Q: What is the starting design, and how does it sit on its target?

The target, a DUF3303 domain-containing protein from a Euryarchaeota archaeon: MSIYIDWARNPIIAKSQDEEKLSEFLIFLNKYGIKKHSIVMPDRETGGFILFLYQKIDEEIIDKWNEVNE

The starting nanobody: DVQLVESGGGLVQAGGSLRLSCAASGFTLSNYNMYWGRQAPGKGREWVSGILAVVDYTAYASSVKGRFTISRDNAKNTLYLQMNNLKPEDTALYYCVKDNFDVFKDDDDDDDLYYWGQGTQVTVSS

Computed backbone of the complex, before any changes:
Amino acid sequence: MSIYIDWARNPIIAKSQDEEKLSEFLIFLNKYGIKKHSIVMPDRETGGFILFLYQKIDEEIIDKWNEVNE
Amino acid sequence: DVQLVESGGGLVQAGGSLRLSCAASGFTLSNYNMYWGRQAPGKGREWVSGILAVVDYTAYASSVKGRFTISRDNAKNTLYLQMNNLKPEDTALYYCVKDNFDVFKDDDDDDDLYYWGQGTQVTVSS
Repeated sequence: MSIYIDWARNPIIAKSQDEEKLSEFLIFLNKYGIKKHSIVMPDRETGGFILFLYQKIDEEIIDKWNEVNE
Repeated sequence: DVQLVESGGGLVQAGGSLRLSCAASGFTLSNYNMYWGRQAPGKGREWVSGILAVVDYTAYASSVKGRFTISRDNAKNTLYLQMNNLKPEDTALYYCVKDNFDVFKDDDDDDDLYYWGQGTQVTVSS
């Protein structure tokens, strides 16, 4: 299951139908110093899950996530 | 310096309503993601509702959606939880929770501590 990230939003949003995967993503972000984020919450629009990100994320960090969790 | 003081709890009959308040001091409430949590007797803490900084987004646990409404009054630096159609299973100690970062500051690493108030007891009888 993939995580969808809308980089055009402020704050940035990340969505998934898989709560556990989104929670793992949050732990991954914390590991790389990306700590300014919401908790994982229900997504009103999709019935899945969403989190909000209040800091910029280097693309290299996302590339590392995608390499391991495709 | 940071304080969260919950109030508005009490004993109420099933089907009734209560409004919880969380008076915040030592920080600007609107700069933080804010949450309500609760803990029922003999159970762990559970997330109830959240209201986010910057974005107009509120969310609710499925067990309370449609019955509870989170809001804030920035002029009073106060967070609210309107609880309608209360059920015995809503009986819990309710906590106001402050996230660990100001969305507008580029501070050093935060201490990663969420701030929890002392809680206000809600007891719903049949």

A: Its three binding loops cover a patch of target strands and loops. In CDR1, Asn33 hydrogen-bonds to target Tyr54, and Tyr35 to the backbone of target Ile39. CDR2 lies over target Pro11, Met41 and Phe52, while CDR3 meets target Lys35, Lys36, His37 and Tyr54. All structures and binding effects here are computed, and none has been tested experimentally. Numbering runs sequentially along each chain, and residues belong to the binder unless marked as the target's.

Q: What does Y57G/F101Y do to the starting design, our first reference?

A: The calculation strongly disfavors it, and finds no reliable binding arrangement. In the reference, CDR2's Tyr57 lies against target Met41, Arg44, Ile50 and Phe52 and hydrogen-bonds to the backbone of target Pro42 and Arg44. Glycine removes that whole side chain. CDR3's Phe101, beside target Lys36, His37 and Tyr54, also gains a hydroxyl, so the effects cannot be separated.

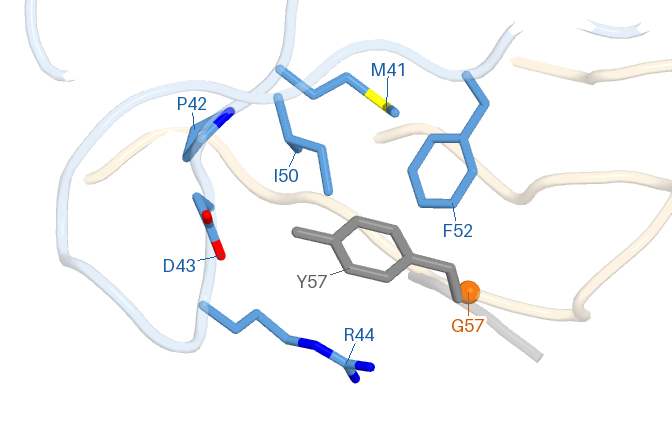
Y57G laid onto the reference pose near target Met41, Arg44 and Phe52, with the old side chain gray, the new orange and target residues blue. Dashes in these pictures mark polar contacts in a single prediction; the text counts only contacts that most of the models share.

Q: What about V55I/F101W?

A: Predicted binding is weaker. In CDR2, Ile55 keeps valine's contacts with target Pro11 and Phe52. Trp101 keeps phenylalanine's partners and adds a hydrogen bond to the target Lys35 backbone. However, Tyr57 loses target Ile50 and its bond to target Arg44, so the added bulk may unsettle the fit.

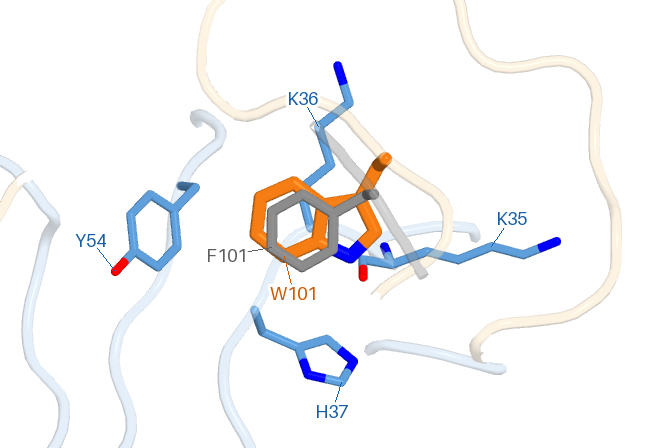
F101W beside target Lys35, Lys36, His37 and Tyr54.

Q: And N33R/F101L?

A: It is heavily disfavored by the calculation, with no dependable pose. Arginine may be too long to replace Asn33's hydrogen bond to target Tyr54, and leucine lacks the flat ring Phe101 presents to that same residue.

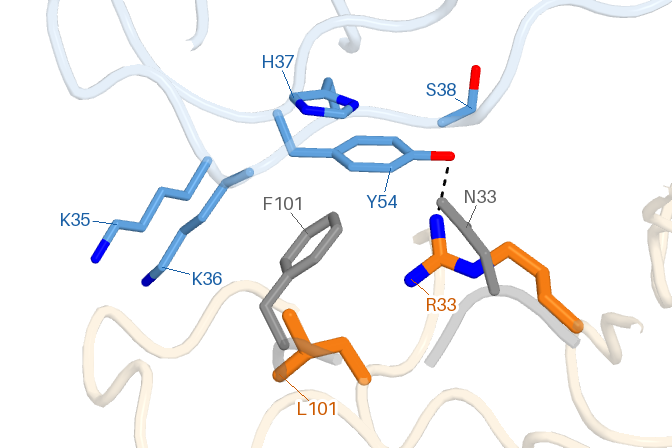
N33R and F101L near target Lys36, His37 and Tyr54.

Q: How does L52G/Y57F/D112S fare?

A: Predicted binding is far weaker, and the placement is uncertain. Glycine removes the CDR2 leucine touching target Met41 and Phe52, phenylalanine drops Tyr57's hydroxyl, and serine cannot form the salt bridge from CDR3's Asp112 to target Lys35. Any of these could contribute.

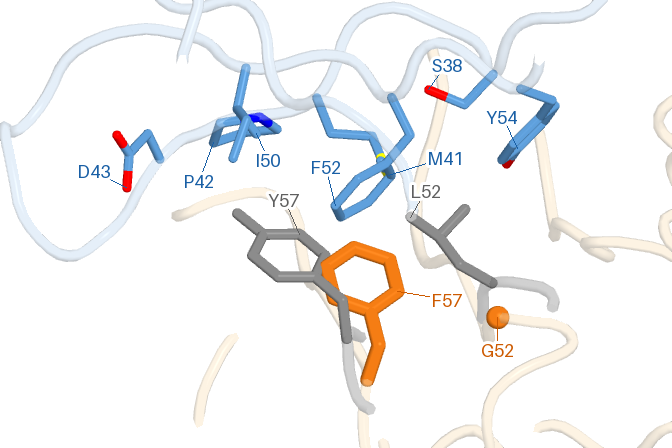
Y57F and L52G near target Met41, Pro42 and Phe52.

Q: What happens with Y35Q/D99Y?

A: The calculation disfavors it sharply and gives no trustworthy pose. Tyr35 both rests against target Ile39 and bonds to its backbone, which the shorter glutamine probably cannot reproduce. In CDR3, Asp99 only grazes target His37 and Ser38, and a tyrosine there might crowd them.

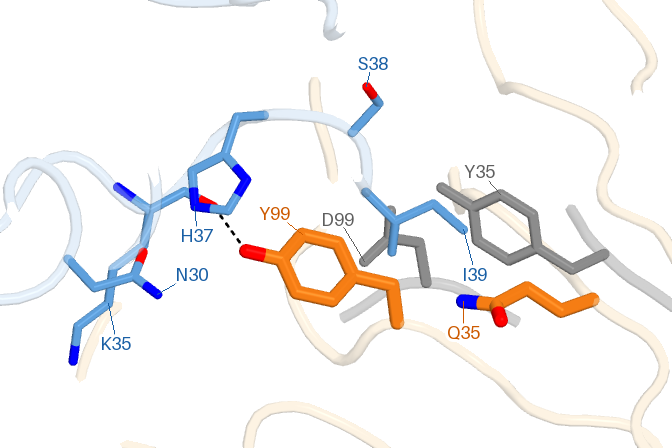
D99Y and Y35Q near target His37, Ser38 and Ile39.

Q: And V54W/D99T?

A: This pair is disfavored by the calculation. CDR2's Val54 touches target Pro11 and Tyr54; tryptophan keeps the proline but trades the tyrosine for target Asn10, bonding to its backbone. Neighboring Ala53 loses its backbone hydrogen bond to target Tyr54, and Thr99 makes no lasting contact. The new bond may not repay those losses.

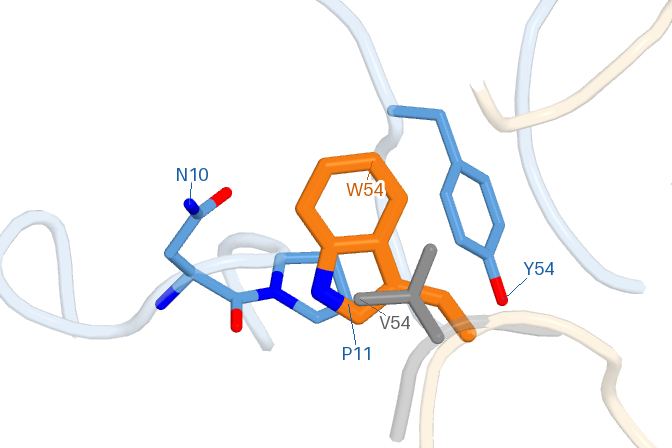
V54W beside target Asn10, Pro11 and Tyr54.

Q: What about L52I/T58I/K105D?

A: Predicted binding is essentially unchanged. Ile52 still meets target Met41 and Phe52, and Ile58 in CDR2 turns a glancing contact with target Arg44 into a backbone hydrogen bond. In CDR3, Asp105 keeps lysine's bond to target Lys36, plausibly because it uses the binder's backbone. The starting design remains the reference.

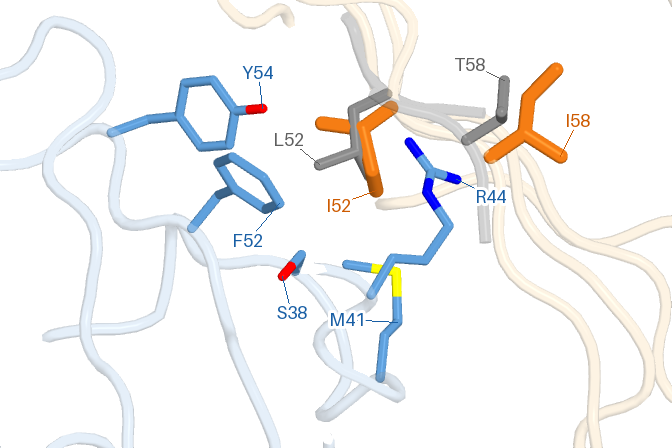
L52I and T58I near target Met41, Arg44 and Phe52.

Q: What does Y35V/K105D do?

A: It weakens predicted binding. Valine hardly reaches target Ile39 and loses the hydrogen bond. The binder shifts, Asn33 leaves target Tyr54, and Asp105 has no stable partner. Since K105D also appears in the previous, neutral candidate, Y35V is the likelier cause.

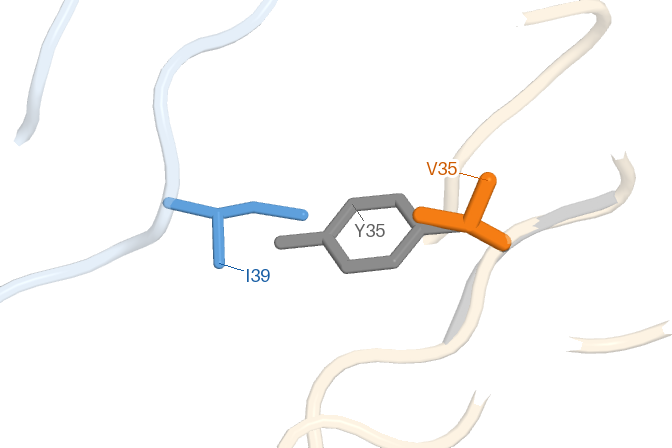
Y35V beside target Ile39, with the old binder laid onto the new pose.

Q: And V54Y/A59F?

A: The calculation favors it, making it the new reference. Binder Tyr54 keeps valine's contact with target Pro11 and hydrogen-bonds to target Asn10. Also in CDR2, Ala59 touches only target Met41, whereas phenylalanine spans target Ile39, Met41 and Pro42. A ring plausibly covers this nonpolar surface better than a methyl group, though either mutation could supply the gain.

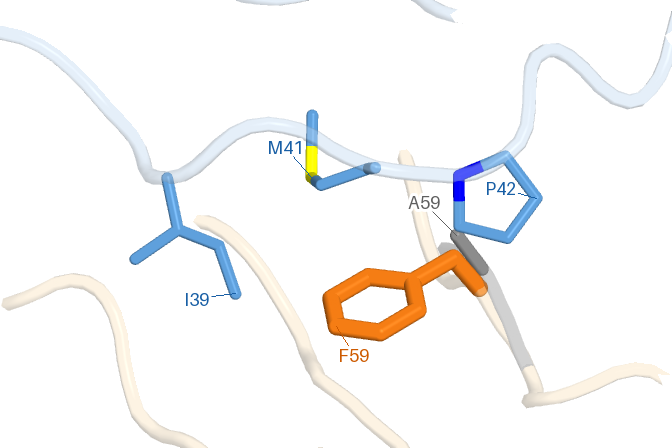
A59F beside target Ile39, Met41 and Pro42.

Q: How does D110S/Y114F in CDR3 compare?

A: Predicted binding is stronger, and both mutations carry forward. Position 110 has no consistent target contact before or after, and Phe114 rests on target Ile39 as tyrosine does. Asp107 even loses a backbone bond to target Lys36, so the contacts do not explain the gain.

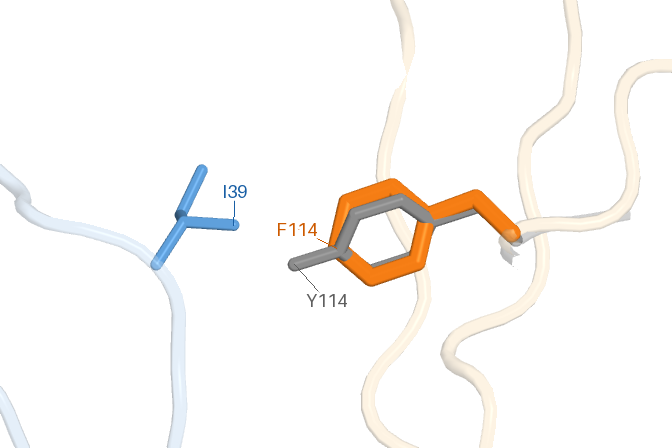
Y114F beside target Ile39.

Q: What about F101L/D108V?

A: Predicted binding becomes much weaker. Leu101 keeps target Lys36 and Tyr54 but loses target His37, while Val108 in CDR3 gives up aspartate's faint contact with target Lys36. Asn33 and Ala53 also lose contacts with target Tyr54. The phenyl ring may help hold this region together, although its role is not isolated.

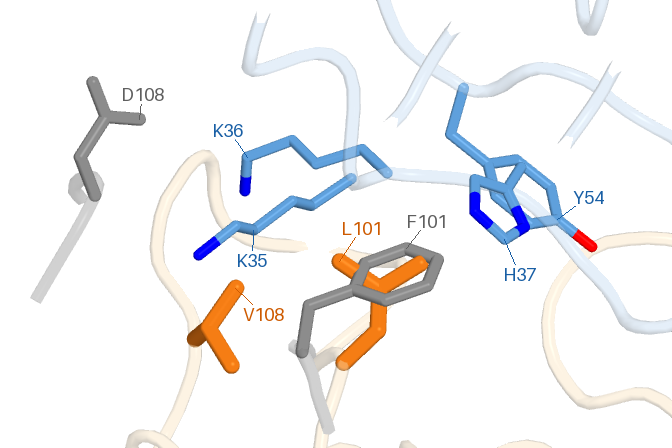
F101L and D108V near target Lys35, Lys36, His37 and Tyr54.

Q: And Y32H/D109W/F114H?

A: This candidate is favored by the calculation and becomes the reference. Position 32 in CDR1 has no regular target contact either way, and His114 only brushes target Ile39. In CDR3, Trp109 lies against target Lys35, which aspartate does not, and Leu113 joins it as Asp112's salt bridge disappears. Nonpolar contact along the lysine's carbon chain may outweigh that charge pair, but the three mutations share the credit.

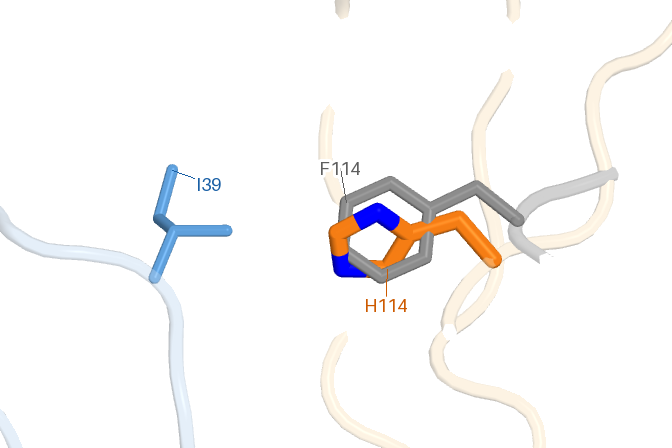
F114H beside target Ile39.

Q: What happens with Y57N/D111E?

A: The calculation strongly disfavors it. Asn57 merely skims target Phe52, losing tyrosine's broad packing and backbone bonds; it is probably too short to do either job. In CDR3, Glu111 also loses the backbone hydrogen bond that Asp111 makes to target Lys35.

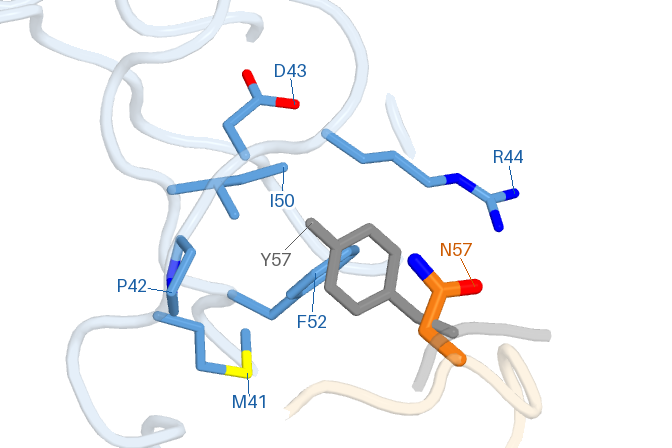
Y57N near target Met41, Pro42, Arg44, Ile50 and Phe52.

Q: How does F59L/D106L/L113R fare?

A: Predicted binding is far weaker. Leu59 keeps target Ile39 and Met41 but misses target Pro42. CDR3's position 106 goes from grazing target Lys36 to touching target Ile39. Arg113 loses leucine's contact with target Lys35, perhaps through charge repulsion. The binder shifts, and Tyr35 lets go of target Ile39.

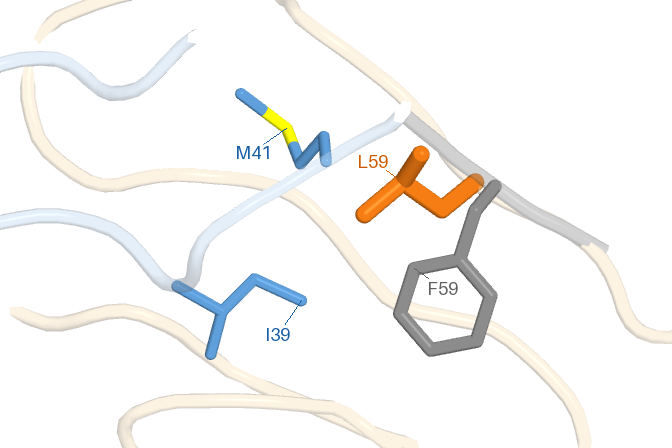
F59L beside target Ile39 and Met41, with the old binder laid onto the new pose.

Q: And Y54L/D106E?

A: The calculation shows no clear preference, so the reference stays. Binder Leu54 exchanges target Asn10 and Pro11 for target Tyr54, and Glu106 is as marginal at target Lys36 as aspartate. This hints that position 54 has alternative partners, and that Phe59 may matter more in the earlier V54Y/A59F gain.

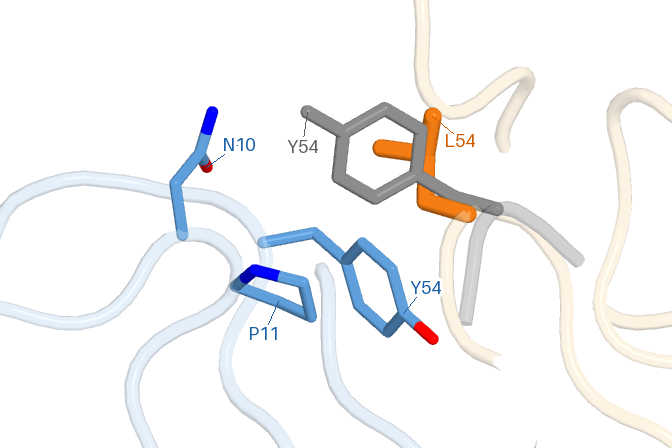
Y54L near target Asn10, Pro11 and Tyr54.

Q: What does Y35L/D99A do?

A: It is heavily disfavored by the calculation, and no credible pose emerges. Leucine is hydrophobic but has no hydroxyl for the target Ile39 backbone. Alanine also removes Asp99's carboxylate near target His37 and Ser38, which could matter despite its light contact.

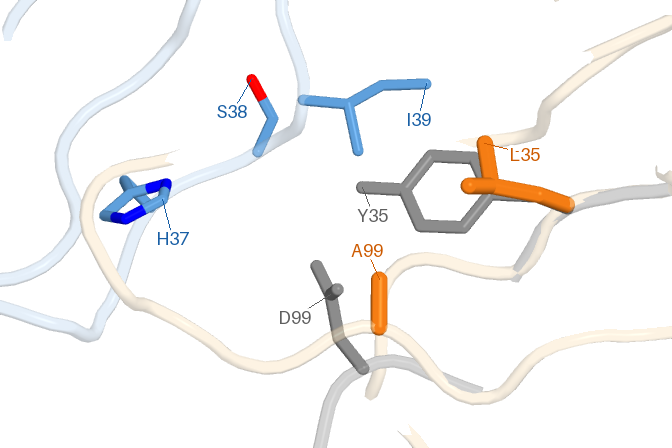
Y35L and D99A laid onto the reference pose near target His37, Ser38 and Ile39.

Q: What about D102L/S110T in CDR3?

A: Predicted binding is weaker. Leu102 loses aspartate's fleeting contact with target Lys36, and Thr110, like serine in this reference, scarcely meets target Lys35. Binder Tyr54 also leaves target Pro11. These small changes offer no clear explanation.

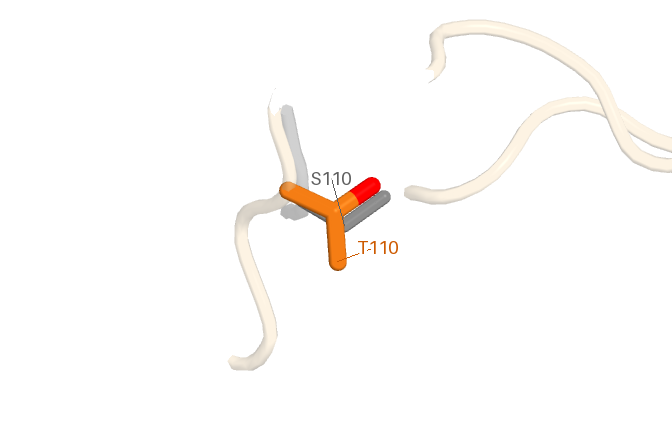
S110T, with no target residue close enough to be drawn.

Q: And F101W/L113P?

A: The calculation disfavors it. Trp101 retains target Lys36, His37 and Tyr54, and Asp102 gains a backbone bond to target Lys36. Pro113, however, loses leucine's contact with target Lys35 and may constrain the loop.

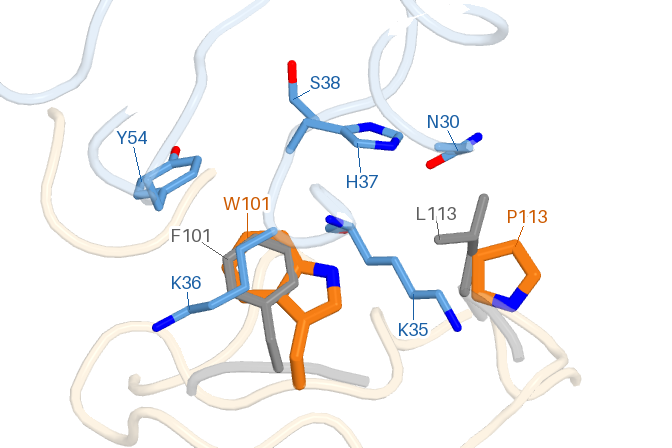
F101W and L113P near target Lys35, Lys36, His37 and Tyr54.

Q: How does Y35R/F101L compare?

A: Predicted binding is much weaker, with no settled pose. Arginine puts a flexible, charged side chain where Tyr35 meets nonpolar target Ile39, and leucine again removes the ring beside target Lys36, His37 and Tyr54. Both changes plausibly hurt.

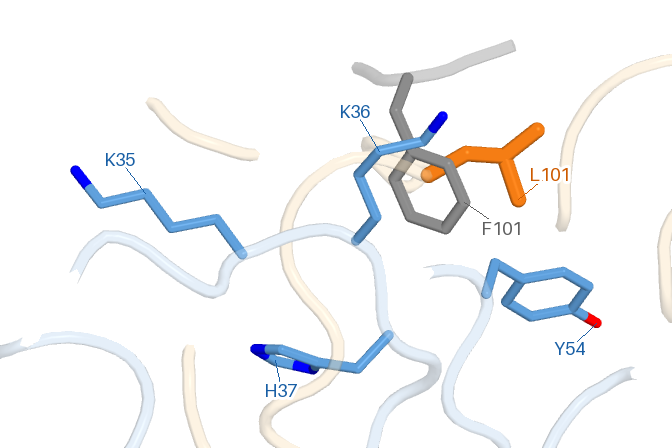
F101L laid onto the reference pose near target Lys35, Lys36, His37 and Tyr54.

Q: Which design is best overall?

A: The reference established by Y32H/D109W/F114H, which differs from the start by Y32H/V54Y/A59F/D109W/D110S/Y114H. Its predicted binding is far stronger than the start's, and its interface is modeled with confidence.

Its sequence: DVQLVESGGGLVQAGGSLRLSCAASGFTLSNHNMYWGRQAPGKGREWVSGILAYVDYTFYASSVKGRFTISRDNAKNTLYLQMNNLKPEDTALYYCVKDNFDVFKDDDWSDDLHYWGQGTQVTVSS

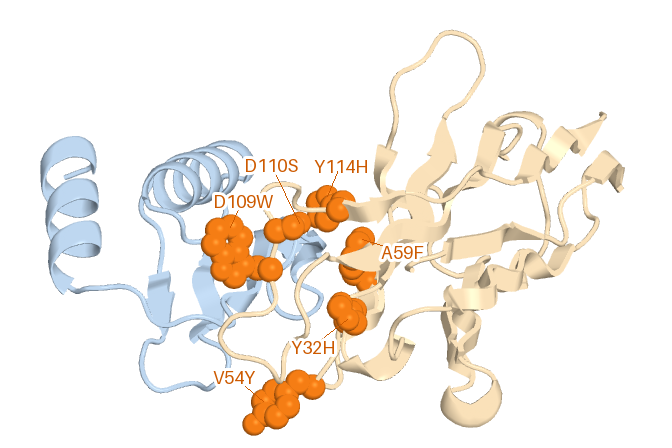
The whole final complex, with the target pale blue, the binder pale orange and side chains that differ from the start as orange spheres.

Q: What does this target want from a binder?

A: The predictions favor keeping three aromatic residues: Tyr35 at target Ile39, Tyr57 across target Met41, Arg44, Ile50 and Phe52, and Phe101 against target Lys36, His37 and Tyr54. Both tyrosines combine packing with hydrogen bonds to the target backbone. Every candidate replacing one of these three is disfavored, though always alongside other mutations.

Around them, the predictions favor nonpolar cover from Leu52, Val55 and Phe59 over the target's Met41 and Phe52 region, and from Trp109 and Leu113 along target Lys35, where a salt bridge appears dispensable. Asn33 and the Ala53 backbone hold target Tyr54 through hydrogen bonds. There seems to be latitude at binder positions 52, 54 and 105, where isoleucine, leucine and aspartate, respectively, appear in neutral candidates.

The predictions argue against shrinking the aromatic anchors, enlarging Phe101, or placing arginine at 33, 35 or 113. A new hydrogen bond is not enough on its own: several disfavored candidates gain one while losing established contacts.